# Tuning a nanobody against a peptide ABC transporter substrate-binding protein

The target is a bacterial peptide ABC transporter substrate-binding protein, possibly just one domain of it.

Target sequence: MAVSIPESDWKKFRRLREVALERFCDRTLQEIAKLAADASSGLHQRYLKIYTLMQRRDREMGRAFDDPRRSWALQQLSVMYALGLLEVGELDAFTDKTREVVKFLSTR

Starting nanobody, numbered sequentially rather than by an antibody scheme: QVQLVESGGGLVQPGGRLRLSCAASGFKFEPYLLQWYRQSPGTERELVAAILGEDDLTDYGDSVKGRFTISRDNAKTTVYLEMNSLKPEDTATYYCSAWNVRGNYWGRGTQVTVSS

Co-folded model of the target and the binder:
């Protein structure tokens, strides 16, 4: 992964990553709780739905959070942004170039 | 459907030059990080070059800096790798890649062989 995050943004990225990971886990745990409590599905069906959910969430976790390095931090930040894990204003703390790259890589 | 097709590989002598092309279809070219990777048997793929958006933001692997140039032509939806001063160590299958938050797409590769 080619374009490295500026050094001035790297520390901000690492701090924001920790917060975003907690948000991702909180969302996932809330989804699990809802599936586990859904009495309209049988117990085996609930188990399978949770299993499938976790497989999908684990792939997303890998793309967003695994093995953070300056060389792909912009890509990881883009995935965090696309997953809605950043609050209003949190991207504003980064340089203009970082914000432009993140929005570009998150575009449809 | 996103498709990437590499071409321009071949056999070349040390010190020679080649130009690889990667023709892209099935997506708008602008929203992707476009990359060339290479792989020799028994090794992992390594980054050769990348280009993001306009030509202003490029990056290169250390072993190819100053010898290789990545570029793109949006009208032709094609990314290029100009390879100069080729060495036997550059022998590999070269792959084109496009990345964004929704997907990572790969071509099938084109072989480059640098040998006397």
């Amino acid at each position: 992964m080619a374009v490295s995050i500026p050094e001035s943004d790297w520390k901000k990225f690492r701090r924001l990553r920790e917060v975003a990971l907690e948000r991702f886990c909180d969302r996932t745990l809330q989804e699990i709780a809802k599936l586990a409590a859904d009495a309209s599905s049988g117990l085996h069906q609930r188990y399978l739905k949770i299993y499938t959910l976790m497989q999908r969430r684990d792939r997303e976790m890998g793309r967003a959070f695994d093995d953070p390095r300056r060389s792909w931090a912009l890509q990881q930040l883009s995935v965090m942004y696309a997953l809605g894990l950043l609050e209003v204003g949190e991207l504003d703390a980064f340089t203009d170039k970082t914000r432009e790259v993140v929005k570009f890589l998150s575009t449809r | 459907q996103v498709q990437l097709v590499e071409s321009g590989g071949g056999l070349v002598q040390p010190g020679g030059r080649l130009r690889l092309s990667c023709a892209a279809s099935g997506f708008k070219f602008e929203p992707y990080l476009l990359q060339w990777y290479r792989q020799s048997p028994g090794t992992e793929r390594e980054l050769v070059a990348a280009i993001l958006g306009e030509d202003d933001l490029t990056d290169y692997g250390d072993s190819v800096k100053g010898r290789f140039t990545i570029s793109r032509d949006n009208a032709k939806t094609t990314v290029y790798l100009e390879m100069n001063s080729l060495k036997p160590e550059d022998t590999a299958t070269y792959y084109c890649s496009a990345w964004n938050v929704r997907g990572n797409y790969w071509g099938r590769g084109t072989q480059v062989t640098v040998s006397s």

Every structure and outcome here is a computed prediction, with no affinity measurements behind it.

## The binder's loops and the target's C-terminal end

The binder's Gly53, in CDR2, only grazes the target's Phe104. Would Gly53 to Asp make a stronger or a weaker predicted binder? Neither; it seems equivalent. The aspartate finds no lasting partner, so it probably has little to add, and the starting sequence remains the working design.

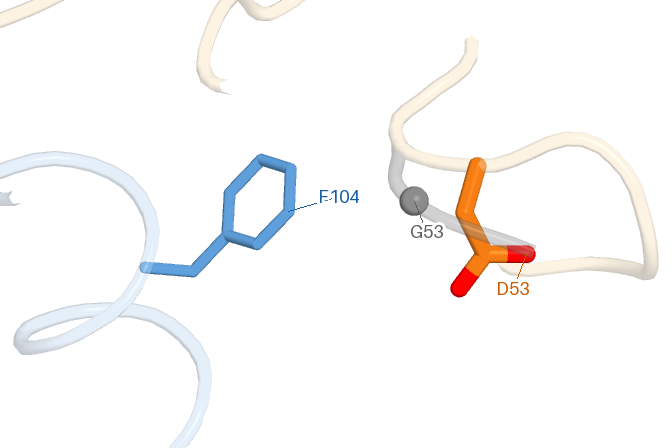
Gly53 to Asp near the target's Phe104, with the old side chain in gray, the new one in orange and target residues in blue. In every panel, a dashed line is a polar contact in that particular model; the discussion ignores those that don't recur across predictions.

In CDR3, the binder's Asn100 makes a backbone hydrogen bond with the target's Arg63, Arg102 rests against the target's Arg108, and Gly103 brushes the same Arg63. Is combining Asn100 to Tyr, Arg102 to His and Gly103 to Leu harmful or helpful to the modelled complex? Very harmful. No reliable pose emerges, and the mutations are dropped. Extra bulk and the loss of a flexible glycine may distort the loop, but no single change can be blamed.

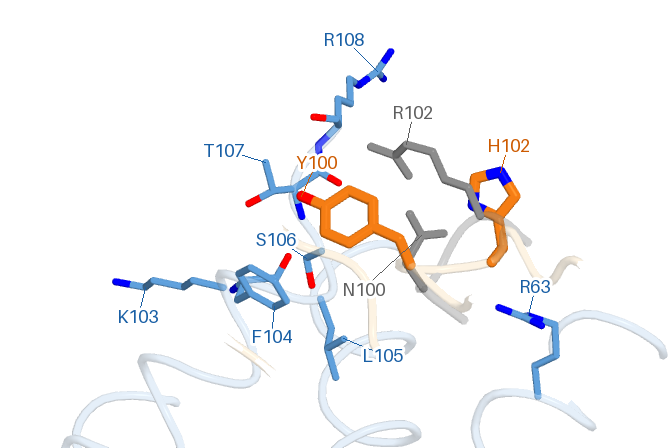
Arg102 to His and Asn100 to Tyr, laid onto the earlier pose, with the target's Arg63 and Lys103 through Arg108.

The binder's Leu52, in CDR2, lies against the target's Val101, Phe104 and Leu105. Does Leu52 to Arg affect predicted binding? It seems to: binding weakens, with no convincing pose. A long, charged side chain is probably a poor match for this greasy patch, and leucine stays.

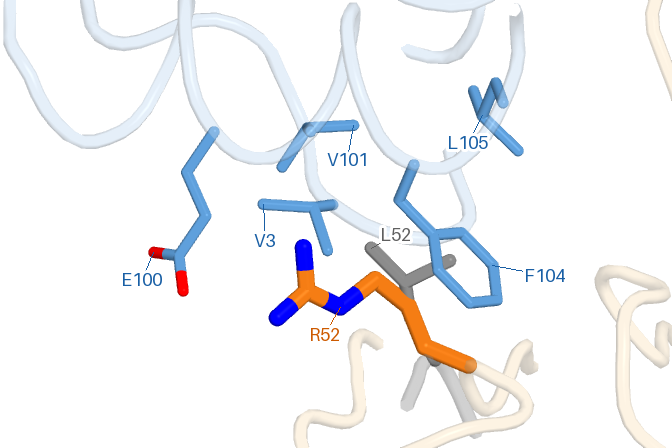
Leu52 to Arg among the target's Val3, Glu100, Val101, Phe104 and Leu105.

The binder's own Val101, in CDR3, nestles among the target's Ser78, Val79, Ala82, Leu105 and Ser106, while its backbone hydrogen-bonds to Arg63 and Leu105. Would Val101 to Gln be a stronger or a weaker candidate? Weaker, by prediction, so it is set aside. The binder's placement becomes uncertain, perhaps because a longer, polar side chain cannot fit this snug, largely nonpolar site.

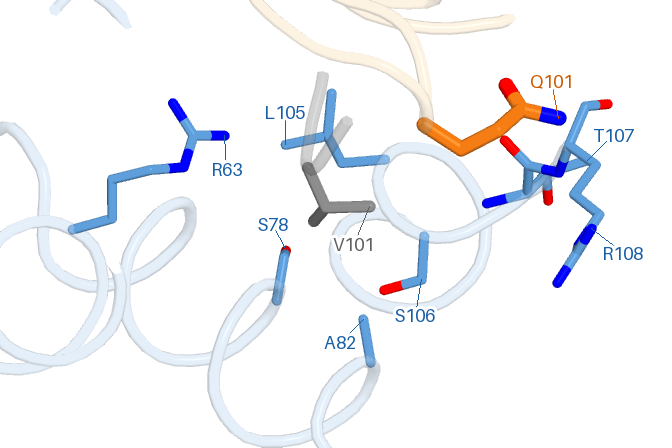
Val101 to Gln, laid onto the earlier pose, near the target's Arg63, Ser78, Ala82, Leu105 and Ser106.

Nearby, the binder's Trp99 covers the target's Gln75, Val79 and Leu105. Is Trp99 to Asp harmful or helpful in the model? Harmful, by a wide margin, and no dependable pose remains. Aspartate likely leaves the hydrophobic surface uncovered while bringing a charge that is costly to bury. The working design is unchanged.

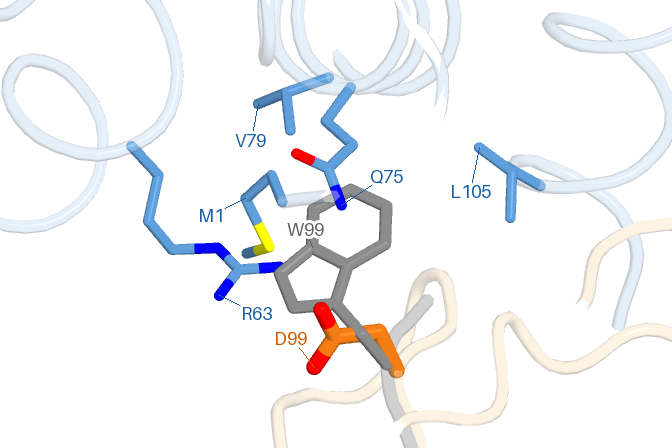
Trp99 to Asp beside the target's Arg63, Gln75, Val79 and Leu105.

In CDR1, the binder's Pro31 lightly touches the target's Phe104 and Thr107. Does Pro31 to Ala affect how the binder is expected to bind? It seems to: binding improves, and this becomes the working design. Alanine only skims the target's Phe104 and Arg108, so the contacts don't explain the gain. Removing proline's rigid ring may let the loop settle more comfortably.

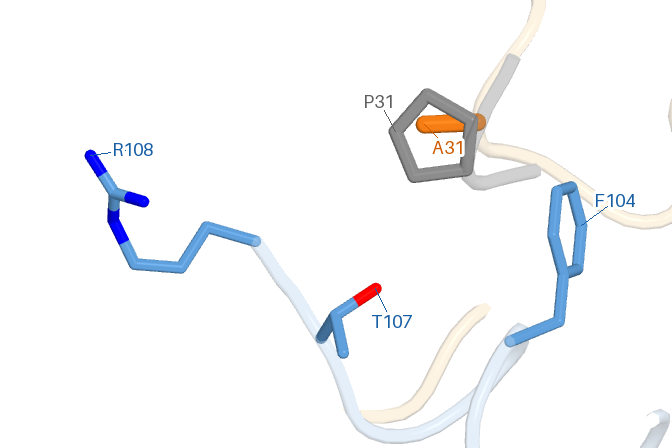
Pro31 to Ala with the target's Phe104, Thr107 and Arg108.

Next door, the binder's Glu30 has only a glancing contact with the target's Phe104. Would Glu30 to Phe give a stronger or a weaker predicted binder? Neither, it seems, and it is not kept. The ring makes the same faint contact, apparently sitting too far out to stack.

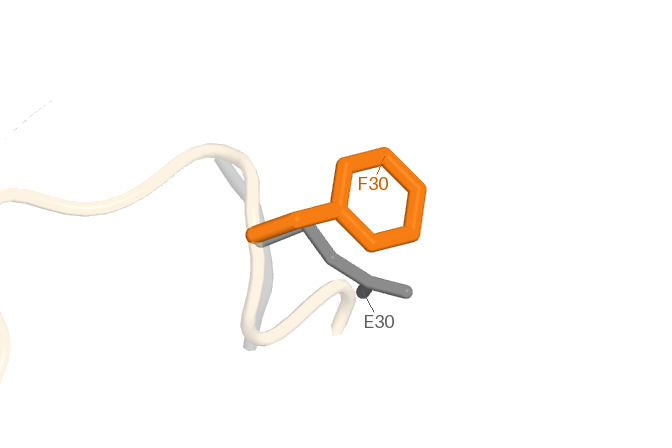
Glu30 to Phe, with no target residue close enough to be drawn.

## CDR2 at the target's N-terminus, CDR3 on its helices

In the working design, Asp59 of CDR2 leans on the target's Val3 and hydrogen-bonds to Ser4, including its backbone. Is Asp59 to Gly harmful or helpful to the computed complex? Severely harmful, leaving no trustworthy pose. Glycine has no side chain to accept hydrogen bonds, which probably frees the target's N-terminal tail. Aspartate stays.

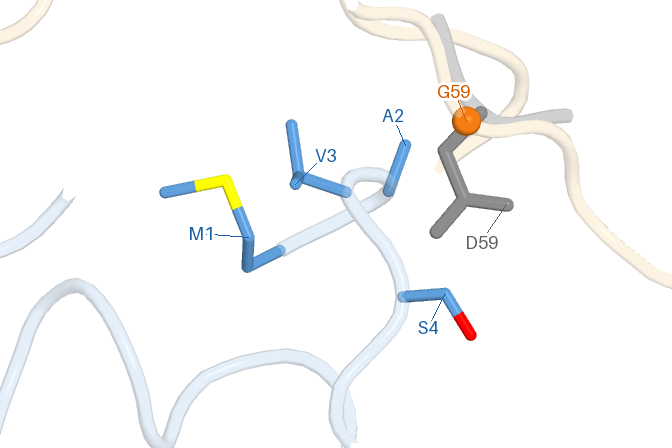
Asp59 to Gly alongside the target's Met1 through Ser4.

Starting from those same contacts with the target's Val3 and Ser4, does Asp59 to Pro affect predicted binding? It seems to: binding weakens sharply, again without a credible pose, and the mutation is discarded. Proline also lacks a polar side chain, and it may strain the binder's strand as well.

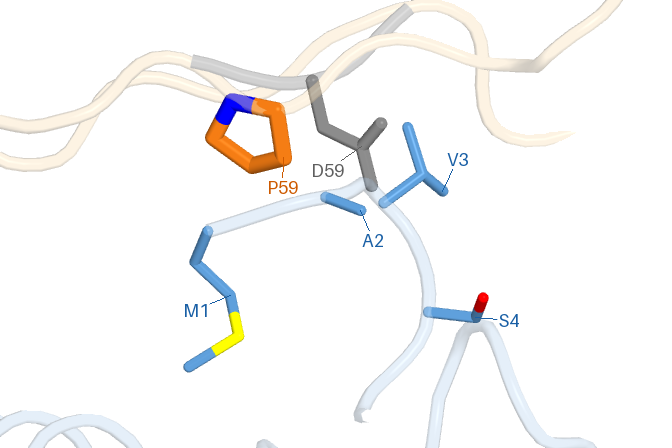
Asp59 to Pro alongside the target's Met1 through Ser4.

Back in CDR3, the binder's Trp99 still sits on the target's Gln75, Val79 and Leu105. Would Trp99 to Phe be a stronger or a weaker candidate? Stronger, the prediction says, and it joins Ala31 in the working design. Phenylalanine keeps the same partners. Elsewhere, the binder's Leu47 reaches the target's Ser71, while its Leu52 leaves the target's Leu105. A smaller ring may cover the patch just as well while letting the binder seat better.

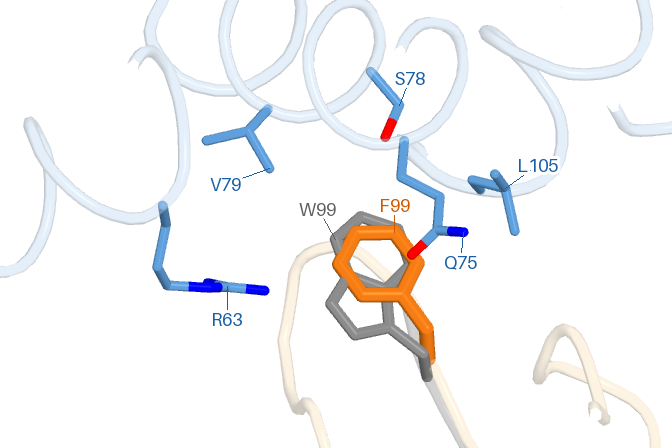
Trp99 to Phe among the target's Arg63, Gln75, Ser78, Val79 and Leu105.

The binder's Asp59 now lies along the target's Met1, Ala2 and Val3, hydrogen-bonding to the backbone of Val3 and Ser4. Is Asp59 to Ser harmful or helpful in the model? Harmful, so it is not adopted. Serine retains only the contact with the target's Val3, and the binder's Asp55 moves near the target's like-charged Glu100. A short hydroxyl apparently cannot hold the tail as a carboxylate does.

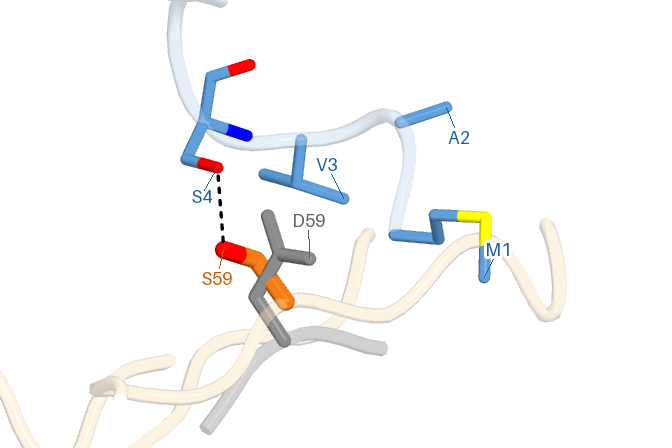
Asp59 to Ser next to the target's Met1 through Ser4.

## Across the three binding loops

The binder's Ala31 and Arg102 both rest on the target's Arg108, with Arg102 hydrogen-bonding to its backbone, and Leu57 of CDR2 meets the target's Lys97. Do Ala31 to Asp, Leu57 to Tyr and Arg102 to Asp together affect predicted binding? They seem to: it weakens greatly, and none is kept.

Asp31 gains a salt bridge with the target's Arg108, and Tyr57 adds a contact with the target's Val101. However, Asp102 loses the backbone hydrogen bond, and the binder's Leu33 and Leu52 lose packing. The cause can't be isolated, but an attractive charge pair does not guarantee a better design.

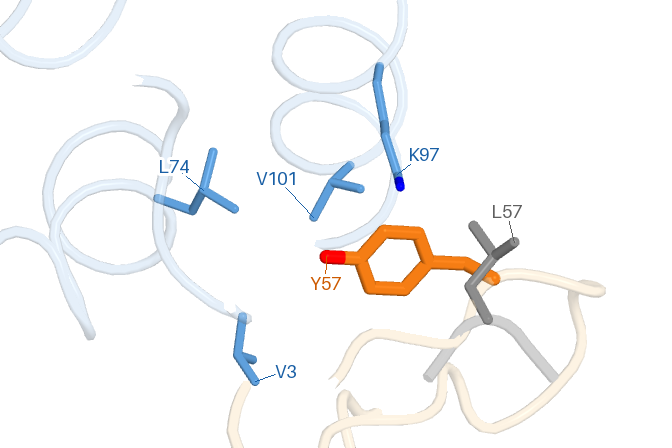
Leu57 to Tyr near the target's Val3, Leu74, Lys97 and Val101.

Ala31 still touches the target's Arg108, while in CDR2 the binder's Ala50 sits against the target's Val3 and Thr58 grazes its Ala2. Would Ala31 to Gly, Ala50 to Glu and Thr58 to Tyr make a stronger or a weaker predicted binder? Weaker, it seems, so the working design stands.

Glu50 adds a hydrogen bond to the backbone of the target's Ser4, but Gly31 and Tyr58 make only faint contacts. The binder's Asn100 leaves the target's Leu105, and its Asp55 again approaches the target's Glu100. Lost packing and charge repulsion may outweigh the new bond.

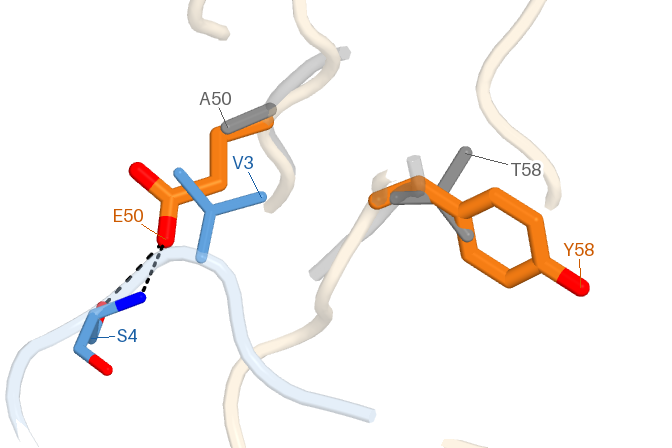
Ala50 to Glu and Thr58 to Tyr with the target's Val3 and Ser4.

Besides Ala31 on the target's Arg108, the binder has Phe99 and Val101 flanking the target's Val79 and Leu105. Are Ala31 to Leu, Phe99 to Trp and Val101 to Ile jointly harmful or helpful to the modelled complex? Harmful, and all are dropped.

Leu31 loses the target's Arg108, while Trp99 picks up its Ser78. Ile101 keeps the backbone hydrogen bonds but no longer packs against the target's Ser78 or Leu105. Crowding is plausible and fits the earlier preference for phenylalanine, though the effects can't be separated.

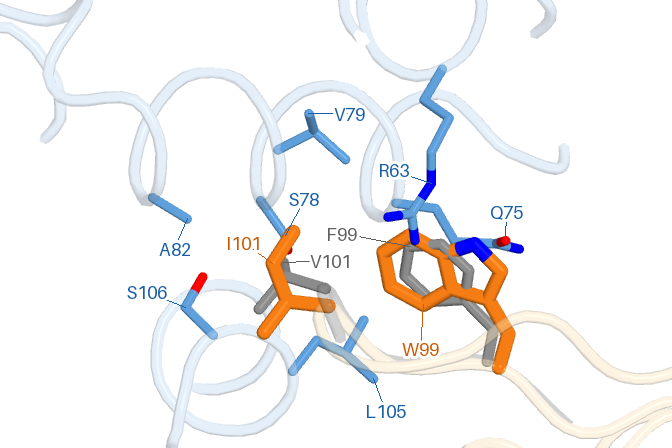
Val101 to Ile and Phe99 to Trp among the target's Gln75, Ser78, Val79, Ala82 and Leu105.

The binder's Gln35, at the end of CDR1, brushes the target's Gln75. Its Leu52 lies on the target's Val101 and Phe104, and Asn104 of CDR3 just reaches the target's Arg63. Do Gln35 to Leu, Leu52 to Ser and Asn104 to Trp affect predicted binding? They seem to: it improves greatly, and all three enter the working design.

The pose shifts. Trp104 spreads across the target's Arg63, Trp72, Gln75 and Gln76, Ser52 meets its Met1 and Phe104, and Leu35 still only brushes Gln75. The binder's framework Tyr37 gains hydrogen bonds to the target's Gln75 and Ser71 backbone. In exchange, Leu33 and Leu47 lose contacts and Asp59 releases the target's Ser4. The broad tryptophan ring is an appealing explanation, but the credit belongs to the set.

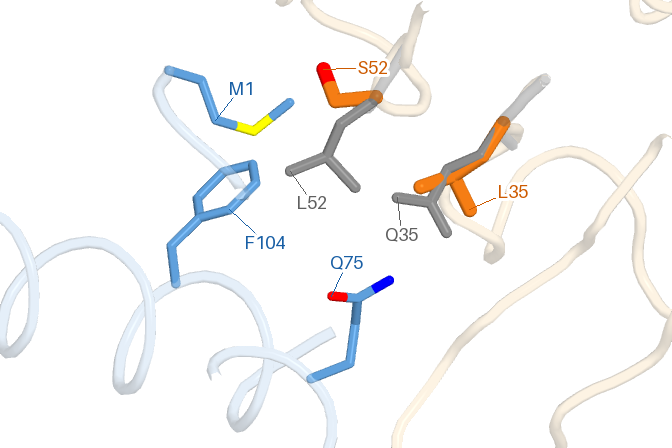
Leu52 to Ser and Gln35 to Leu, with the old binder laid onto the new pose, near the target's Met1, Gln75 and Phe104.

In this pose, the binder's Ala31 and Leu35 lightly touch the target's Arg108 and Gln75, respectively. Asp59 runs along the target's Met1 through Val3, bonding to the Val3 backbone. Would Ala31 to Gln, Leu35 to Thr and Asp59 to Val be a stronger or a weaker candidate? Much weaker, by prediction, with no reliable pose, so nothing carries forward. Losing the aspartate is a likely contributor given the other results there, although the other mutations may matter too.

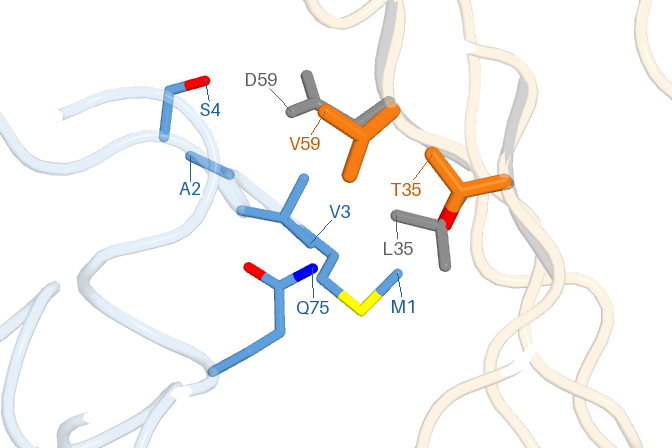
Asp59 to Val and Leu35 to Thr, laid onto the earlier pose, with the target's Met1 through Ser4 and Gln75.

## CDR2 and the rim of the interface

The binder's Asp59 still holds the target's Val3 backbone and touches Met1 and Ala2. Is Asp59 to Asn, similar in shape but uncharged, harmful or helpful in the model? Harmful, and aspartate is retained. Asparagine bonds to the backbone of the target's Met1 instead and loses Ala2, while the binder's Leu57 comes off the target's Phe104. The carboxylate itself seems to matter, perhaps because it accepts backbone hydrogen bonds more strongly than an amide.

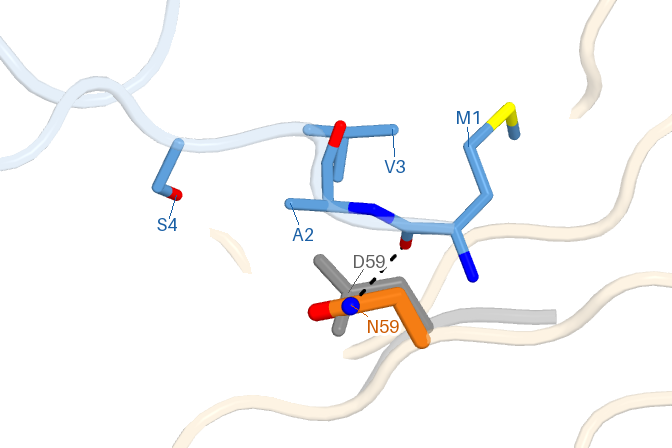
Asp59 to Asn beside the target's Met1 through Ser4.

The binder's Glu54, in CDR2, has no consistent contact with the target. Does Glu54 to Asp affect predicted binding? It doesn't appear to, and the working design stays. The shorter acid also lacks a partner, which likely explains the indifference, although the binder's Ser52 slips off the target's Met1.

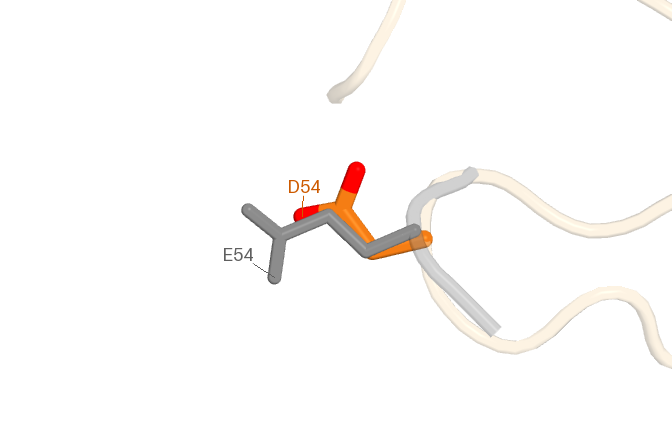
Glu54 to Asp, with no target residue near enough to be drawn.

Like Glu54, the binder's Lys28 in CDR1 has no steady partner, while Ala31 skims the target's Arg108. Would Lys28 to Thr, Ala31 to Asn and Glu54 to Asp give a stronger or a weaker predicted binder? Neither; it seems equivalent and is not adopted.

Thr28 stays clear, Asn31 keeps the light touch, and Asp54 now forms a salt bridge with the target's Arg108. Meanwhile, the binder's Ala50 and Ser52 lose contact with the target's tail. An exposed salt bridge may be worth little, or those losses may cancel it.

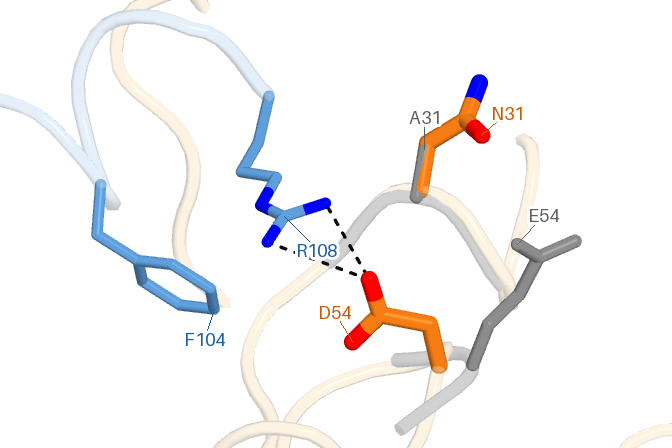
Glu54 to Asp and Ala31 to Asn with the target's Phe104 and Arg108.

## What this target wants from a binder

The best design carries Pro31 to Ala, Gln35 to Leu, Leu52 to Ser, Trp99 to Phe and Asn104 to Trp. It is predicted to bind far better than the start, with a confidently modelled interface.

Final sequence: QVQLVESGGGLVQPGGRLRLSCAASGFKFEAYLLLWYRQSPGTERELVAAISGEDDLTDYGDSVKGRFTISRDNAKTTVYLEMNSLKPEDTATYYCSAFNVRGWYWGRGTQVTVSS

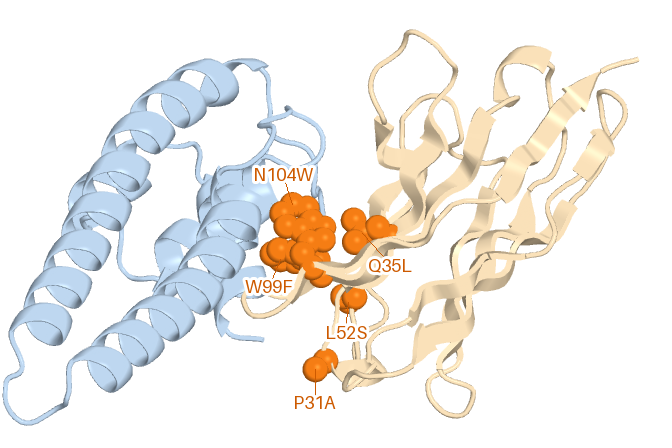
The final complex, with the target in pale blue, the binder in pale orange and the side chains that differ from the start as orange spheres.

The predictions favor a closely fitted, hydrophobic CDR3 on the target's helices. Phenylalanine at binder position 99 covers the target's Gln75, Val79 and Leu105, and a compact valine at 101 fits among its Ser78, Val79, Ala82 and Ser106. The backbones of the binder's Val101 and Arg102 hydrogen-bond to the target's Arg63. Tryptophan at binder position 104, favored together with Leu35 and Ser52, lies against the target's Arg63, Trp72, Gln75 and Gln76.

At the target's N-terminal tail, the predictions favor aspartate at binder position 59 over every replacement tried, with Leu33, Leu47, Ala50, Ser52 and Leu57 packing around the tail. The binder's framework also takes part: Tyr37 hydrogen-bonds to the target's Ser71 and Gln75, Glu44 pairs with its Arg69, and Arg45 and Trp106 rest on its Trp72. Alanine is preferred to proline at binder position 31.

The models argue against aspartate at binder position 99, glutamine at 101 and arginine at 52, all strongly polar groups facing nonpolar surface. The changes tried at rim positions 28, 30, 53 and 54 bring no predicted gain, and neither design that adds a salt bridge to the target's Arg108 comes out ahead.